Editing a minibinder against a Chloroflexota sigma factor

The target is an ECF subfamily RNA polymerase sigma-24 factor from Chloroflexota: MRSRQHGESRMFETPPEDVRLIERLLRRDQTALAELYDRYSNQVYGLTVYILRDAALAEEATQDTFMKLWNSAANWDMSRARLGTWLLTLARYSAIDRLRREKRQTPAVALDIETMVALIDQANIHDADAALVQSLIAQLPPDQIQALEMAFFQGMSHSEIAAQLDEPLGTIKSRIRSGLQTLRGLWLRAVQEQNR

The starting design is a 90-residue minibinder: MSEEEAERRFEEFEEEMERLAERFRRGMRATLKFFERALEEVEKESEDEDDEEVEEKKRKIEEIGERVKERIRKRFERKALKLILDYLSA

Predicted starting complex, target first:
């Protein structure tokens, strides 16, 4: 028997796991929706944040996308597109709907995985710089380390930090300010020592 | 640089970081609401199902929810570090 490389379902062969997830979704299985969210939400978010230029709106458009999936899963035609490709189409519509509600101009957007990945990667920082910042933060007094980590890596507001630590808001703001001033001095010295 | 200019730079940084954190918290709340709704739907169906089966469904949704929350937190962390590095380097 001759071996063929995906001849009949070539460009649109969908992973068997995605087919099972959609079948479960059509039976109204909430765990299937959560699993699809887990699998695809990074890609959906990447497109929506590119279009919307706003992280909060992009998370909301990501939610909209998966609600469209929940309500319209029967419309996916696996002979025409992989599930991920179809989800990105829904994501574009969700993002454009949000732009129209905000009365913003729709940017010209080519759906191109390579372009979307490049845009996401440009927002990333180098691992070496991240490691250096973390090592310098570790040199601060413990209460400043704590405040900086809560604000900058856990995303807590100054008032939430104050409430959680049972301390005045002004004290939290002062720790963060003092910590950042010290960190800047340490950073500038570290960069000079590494610079040739 | 003057003390006034350094103070202005710090205040601008604080404002931008707070906007970033607010965007993160809003997105996190939306994600929590998504998974809370999923859990509520499983609980509604539980009145006719085996308790063990319901608890396994809930456990799966909670596990996935925690992974998704961690990914959102990492996105925020990377953006926060970028903002810090820009401030430190200026």
């Amino acid at each position: 028997m001759r071996s063929r490389q995906h001849g009949e379902s070539r460009m649109f062969e969908t992973p068997p796991e995605d087919v099972r997830l959609i079948e479960r979704l059509l039976r109204r299985d909430q765990t299937a929706l959560a699993e699809l969210y887990d699998r695809y939400s990074n890609q959906v978010y990447g497109l929506t944040v590119y279009i919307l230029r706003d992280a909060a709106l992009a998370e909301e458009a990501t939610q909209d996308t998966f609600m469209k999936l929940w309500n319209s899963a029967a419309n996916w035609d696996m002979s025409r597109a992989r599930l991920g490709t179809w989800l990105l189409t829904l994501a574009r519509y969700s993002a454009i709907d949000r732009l129209r509600r905000e009365k913003r101009q729709t940017p010209a957007v080519a759906l191109d995985i390579e372009t979307m990945v490049a845009l996401i990667d440009q927002a990333n920082i180098h691992d070496a710089d991240a490691a250096l910042v973390q090592s310098l933060i570790a040199q601060l007094p413990p209460d400043q380390i704590q405040a900086l980590e809560m604000a900058f890596f856990q995303g807590m507001s100054h008032s939430e930090i104050a409430a959680q630590l049972d301390e005045p808001l002004g004290t939290i703001k002062s720790r963060i300010r003092s910590g950042l001033q010290t960190l800047r001095g340490l950073w500038l010295r570290a960069v000079q020592e590494q610079n040739r | 640089m003057s003390e006034e200019e350094a103070e202005r730079r710090f205040e601008e940084f604080e404002e931008e970081m707070e906007r970033l954190a607010e965007r993160f918290r809003r997105g996190m709340r939306a994600t929590l609401k998504f998974f809370e709704r999923a859990l509520e739907e499983v609980e509604k169906e539980s009145e006719d199902e085996d308790d063990e089966e319901v608890e396994e469904k809930k456990r799966k949704i909670e596990e996935i929810g925690e992974r998704v929350k961690e990914r959102i937190r990492k996105r925020f962390e990377r953006k926060a570090l970028k903002l810090i590095l820009d401030y430190l380097s200026a």

The binder lays two helices across a mostly helical site. At one end, binder F34, F35, I64 and V68 gather around target A34 and Y37, beside the acidic target D38. Further along, binder F13, M17, F76 and I84 surround target F152, while binder L85 and L88 reach target W187. Every structure and outcome here is computed, and none is measured.

Q: What do F10Y and A90Q do to the starting design?

A: Together they are predicted to improve binding. In the first helix, F10 rests against target R177 and L180, whereas Y10 keeps only R177. Terminal residue 90 hydrogen bonds to target R184 through its backbone either way. Elsewhere, binder R26 gains a salt bridge to target E60. Neither edit can be credited alone, and both carry forward as the current lead.

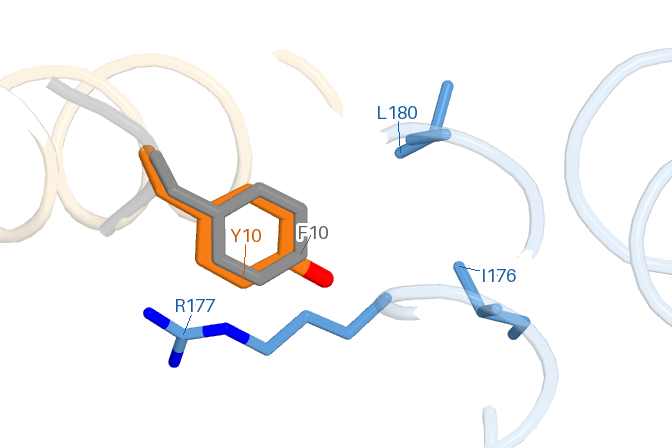
F10Y beside target I176, R177 and L180, with the old side chain gray, the new one orange and target residues blue. These views use one predicted model apiece and draw its polar contacts as dashes; a bond that most other predictions lack is treated as absent in the text.

Q: How does E41I, in the first helix, fare?

A: Predicted binding is essentially unchanged, so the current lead stays. Glutamate and isoleucine both lie against target Q30, suggesting that this contact does not need a charge.

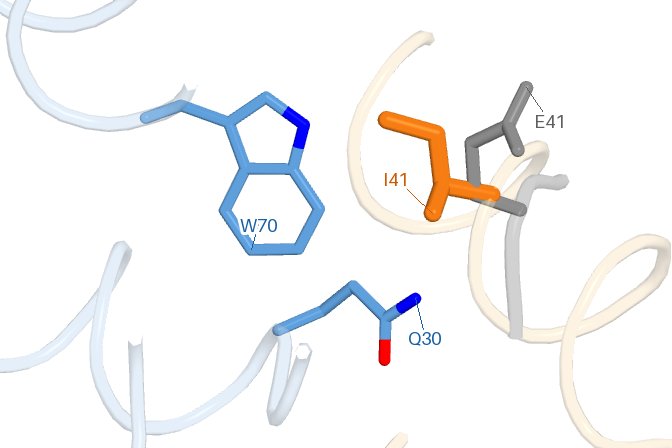
E41I with target Q30 and W70.

Q: What about R78Q, in the second helix?

A: It is predicted to impair binding. R78 forms a salt bridge with target D127, and both leans on target I125 and hydrogen bonds to its backbone. The shorter, neutral glutamine only grazes I125, probably lacking the reach and charge for this job.

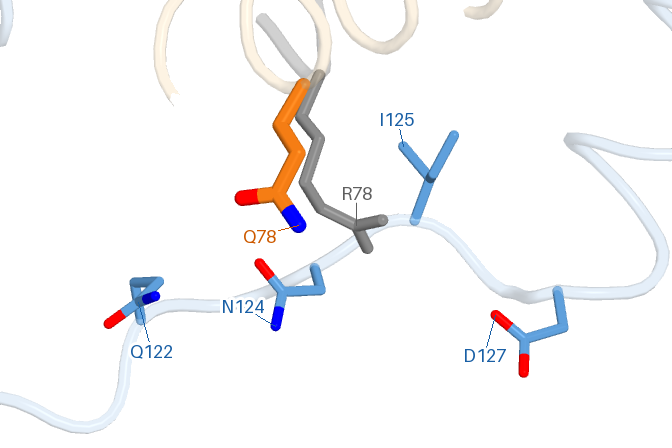
R78Q near target N124, I125 and D127.

Q: What happens with R75F and L85D together?

A: Predicted affinity is far lower, and the binder cannot be placed reliably. In the current lead, R75 hydrogen bonds to target N42 and pairs with target E59, while L85 nestles against target I125, D129 and W187. Removing a paired charge or putting a charge against nonpolar side chains could each be responsible.

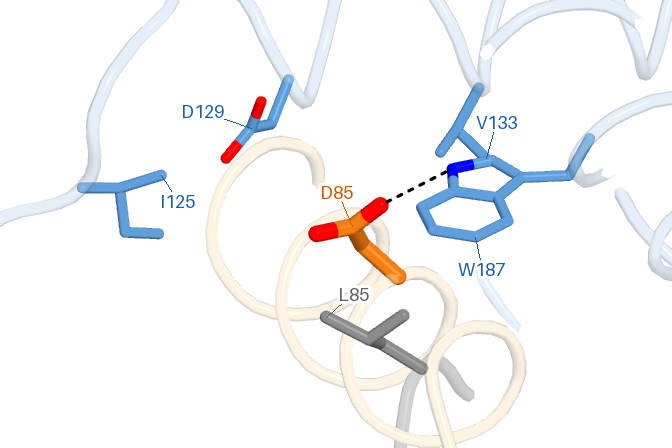
L85D among target I125, D129, V133 and W187.

Q: How does R73Q, in the second helix, compare?

A: Predicted binding is reduced. R73 only brushes target F153, and glutamine adds a hydrogen bond to that residue's backbone. However, binder R71 loses its hydrogen bonds to target S41 and N42, which may outweigh the local gain.

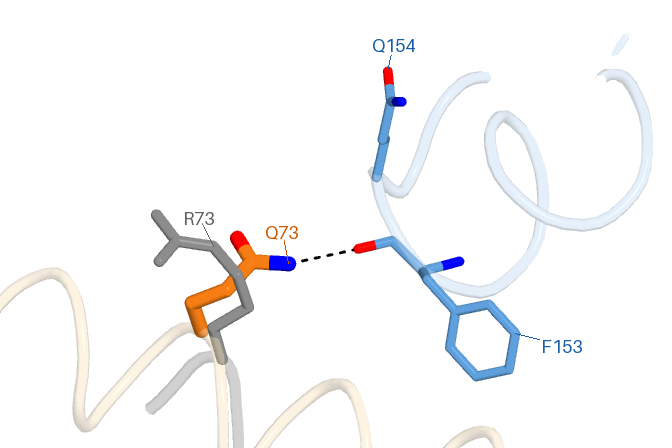
R73Q beside target F153 and Q154.

Q: What does R78L do?

A: It is predicted to destabilize the complex. Leucine cannot reproduce arginine's polar links to target I125 and D127, and finds no lasting contact. Binder K82 and L85 also lose touch with I125. As with glutamine, the likely problem is lost length and charge.

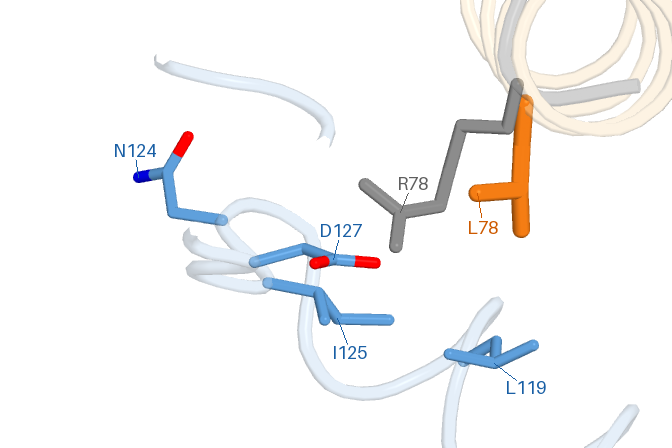
R78L with target L119, N124, I125 and D127.

Q: What follows from E18R, a charge reversal in the first helix?

A: Predicted affinity is lower. E18 only skims target S157, and arginine has no stable partner, so local contacts explain little. The cost may lie elsewhere, as binder R78 loses its salt bridge to target D127 and binder F24 leaves target G155.

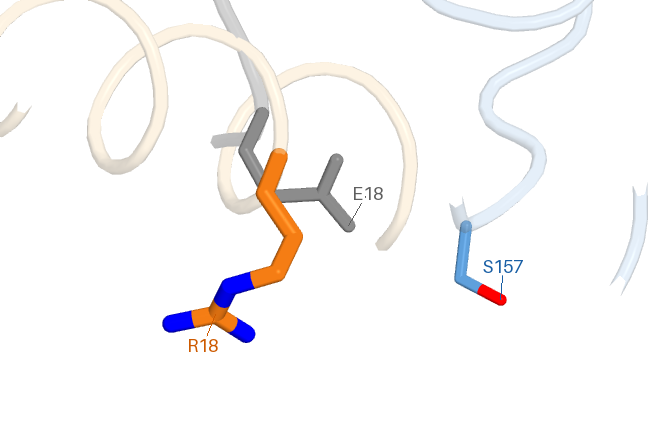
E18R near target S157.

Q: How do R23K and L81K fare as a pair?

A: They are predicted to impair binding. K23 still touches target D54 and A56 but lacks arginine's salt bridge to D54. K81 keeps leucine's neighbors and adds a hydrogen bond to target Q134, yet brings a charge beside the nonpolar target V133 and F153. Several binder contacts with target I125 also disappear. Either edit could be the cause.

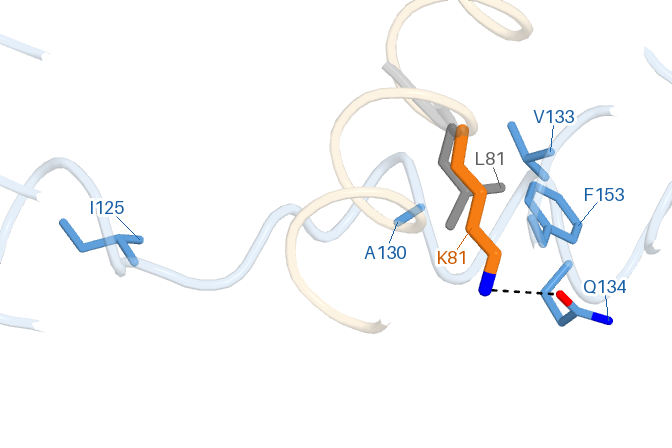
L81K among target I125, A130, V133, Q134 and F153.

Q: What about R37M with L88Y?

A: Predicted binding is greatly reduced, with no dependable model of the complex. In the current lead, R37 hardly reaches target M67, while L88 fits against target L183, R184 and W187. That makes the larger, more polar tyrosine a plausible culprit, though its effect is not isolated.

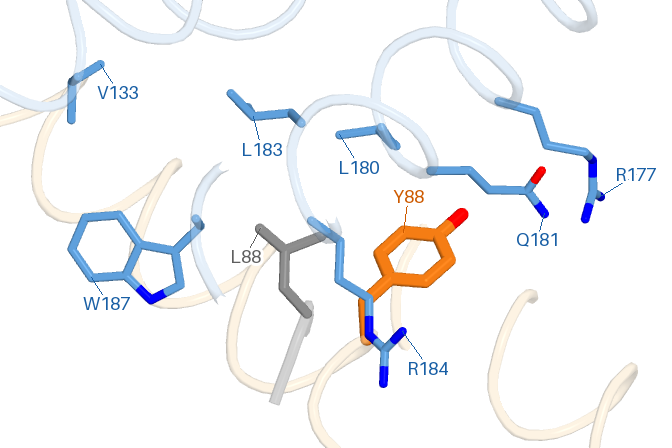
L88Y with nearby target residues including L180, L183, R184 and W187.

Q: And E41D with L88F?

A: Predicted affinity is about the same, and neither edit is kept. The shorter D41 lets go of target Q30. F88 retains leucine's partners, adding target L180 and a backbone hydrogen bond to target R184. The binder shifts, however, and its F34 loses target Y37. Gains and losses may cancel, but an aromatic ring at 88 appears tolerable.

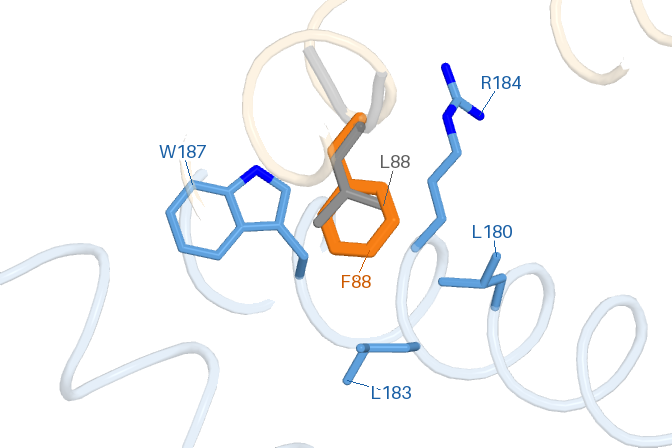
L88F beside target L180, L183, R184 and W187, with the old binder laid onto the new pose.

Q: What does E77K, a charge reversal in the second helix, do?

A: It is predicted to stabilize the complex and joins the current lead. Both side chains lie against target F153. Binder L88 gains target V133, while binder R78 loses its polar links to target I125 and D127, so the contacts do not explain the gain. A positive charge might better suit the target's acidic stretch around D127 and D129.

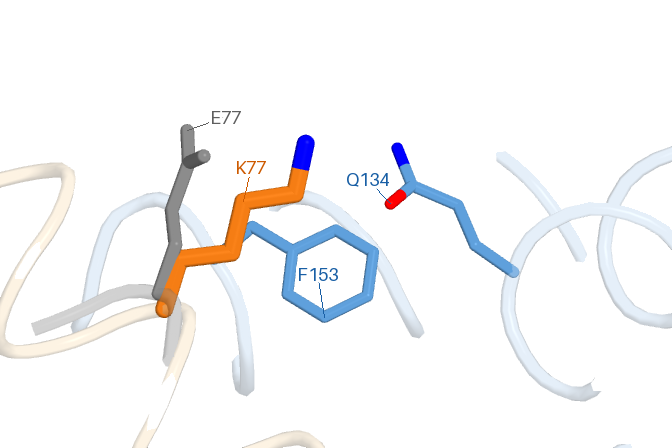
E77K with target Q134 and F153.

Q: How does a design with E7G and F76M compare?

A: Predicted affinity is lower. Glycine removes the salt bridge from binder E7 to target R177 and generally weakens helices. F76 spans target F152, F153 and G155, whereas methionine holds only F153. Both losses could contribute.

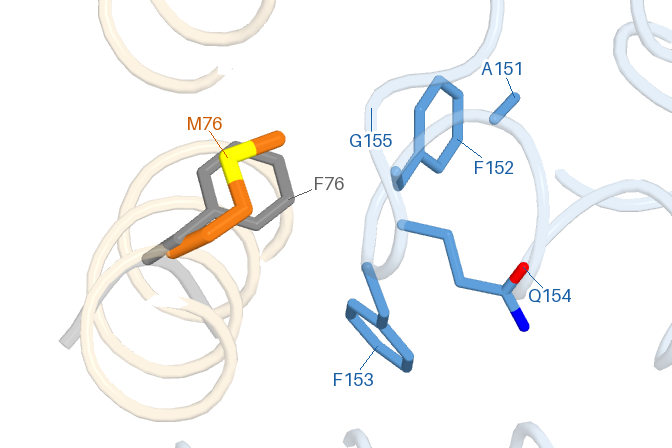
F76M against the target stretch from A151 to G155.

Q: What is the effect of V68L, in the second helix?

A: Predicted binding is reduced. Both residues touch target Y37, so the extra carbon finds no new partner. Binder R71 loses its hydrogen bond to target S41, and binder R26 its salt bridge to target E60, perhaps because leucine nudges the helices.

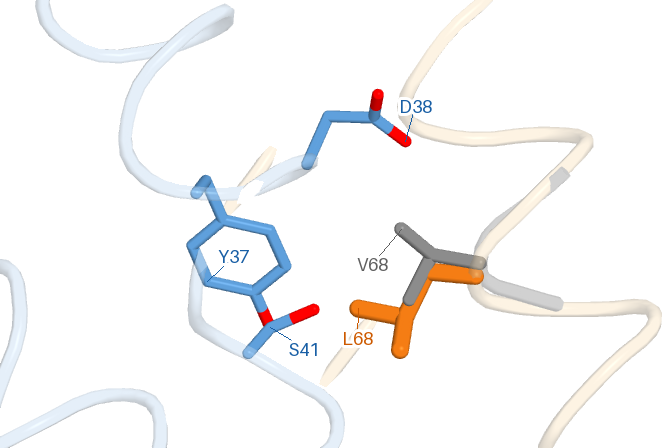
V68L near target Y37, D38 and S41.

Q: What happens with R26H, in the first helix?

A: Predicted affinity is much higher, and this design becomes the current lead. Arginine's salt bridge to target E60 gives way to a histidine that sits against target A55 and A56 and hydrogen bonds to target E59. The backbones of binder R23 and G27 gain hydrogen bonds to target Y45, although R23 loses its salt bridge to target D54. The compact ring may let the helix settle closer.

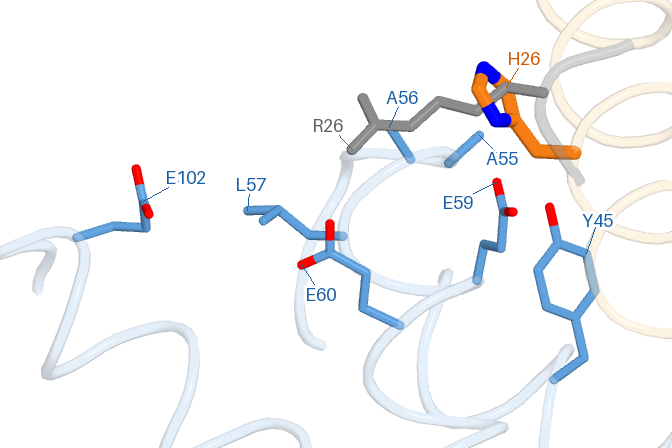
R26H among target residues including Y45, A55, A56, E59 and E60.

Q: What do I64T and S89K do together?

A: They are predicted to destabilize the complex. I64 covers target A34, E35 and D38, and the smaller, polar threonine loses E35. K89 makes fuller contact with target W187 than serine does. Lost packing at 64 may outweigh that gain, but the effects cannot be separated.

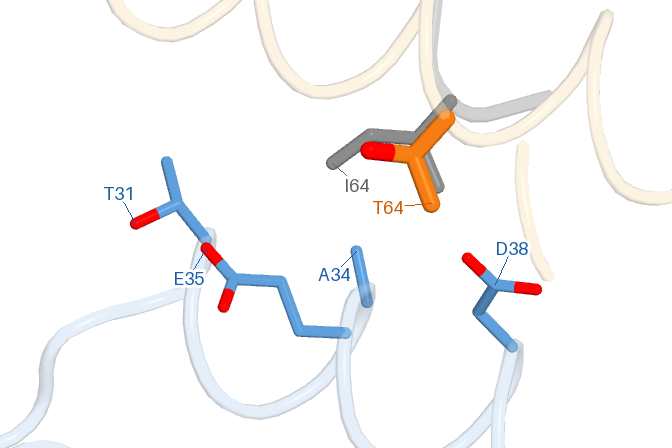
I64T with target T31, A34, E35 and D38.

Q: How do R23I and A80M fare?

A: Predicted binding is improved, and both are kept. I23 preserves the backbone hydrogen bond to target Y45 and the contact with target V49, and now also presses against Y45. M80 touches target F152, as alanine does, but offers more nonpolar surface. Both plausibly suit these hydrophobic neighbors, and neither earns sole credit.

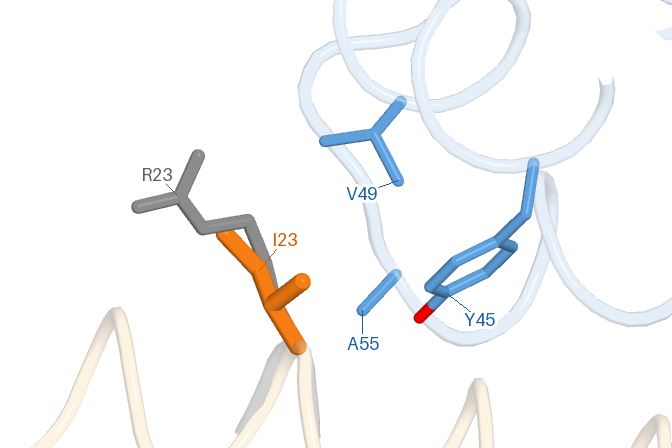
R23I beside target Y45, V49 and A55.

This last design is the best overall, with predicted binding much improved over the start. It carries F10Y, R23I, R26H, E77K, A80M and A90Q: MSEEEAERRYEEFEEEMERLAEIFRHGMRATLKFFERALEEVEKESEDEDDEEVEEKKRKIEEIGERVKERIRKRFKRKMLKLILDYLSQ

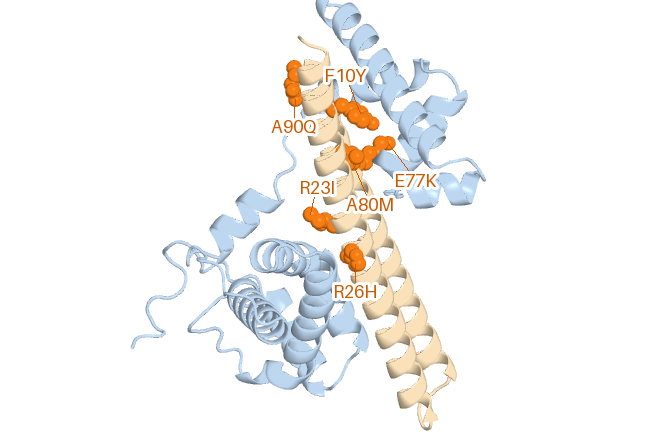
The final complex, with the target pale blue, the binder pale orange and side chains that differ from the start as orange spheres.

Against this target, the predictions favor nonpolar packing along both helices. That means binder F76 by target F152 and F153, leucines at 81 and 85 near target V133, and leucine or perhaps phenylalanine at 88 against target W187. At the other end, binder F34, F35, I64 and a compact V68 cover the patch around target Y37. Binder I23 and M80 extend the packing, though much of this evidence comes from paired edits.

Among polar binder residues, the predictions most clearly favor histidine at 26 beside target A55, A56 and E59. They also favor lysine at 77 and arginine at 78, within reach of target I125 and D127, while position 41 seems tolerant. They argue against shorter, neutral residues at 78, extra bulk at 68 and, less certainly, charges at 81 or 85 and tyrosine at 88. Even binder E18 and R73, with little direct contact, do better than the replacements tried, so each edit is best judged across the whole predicted interface.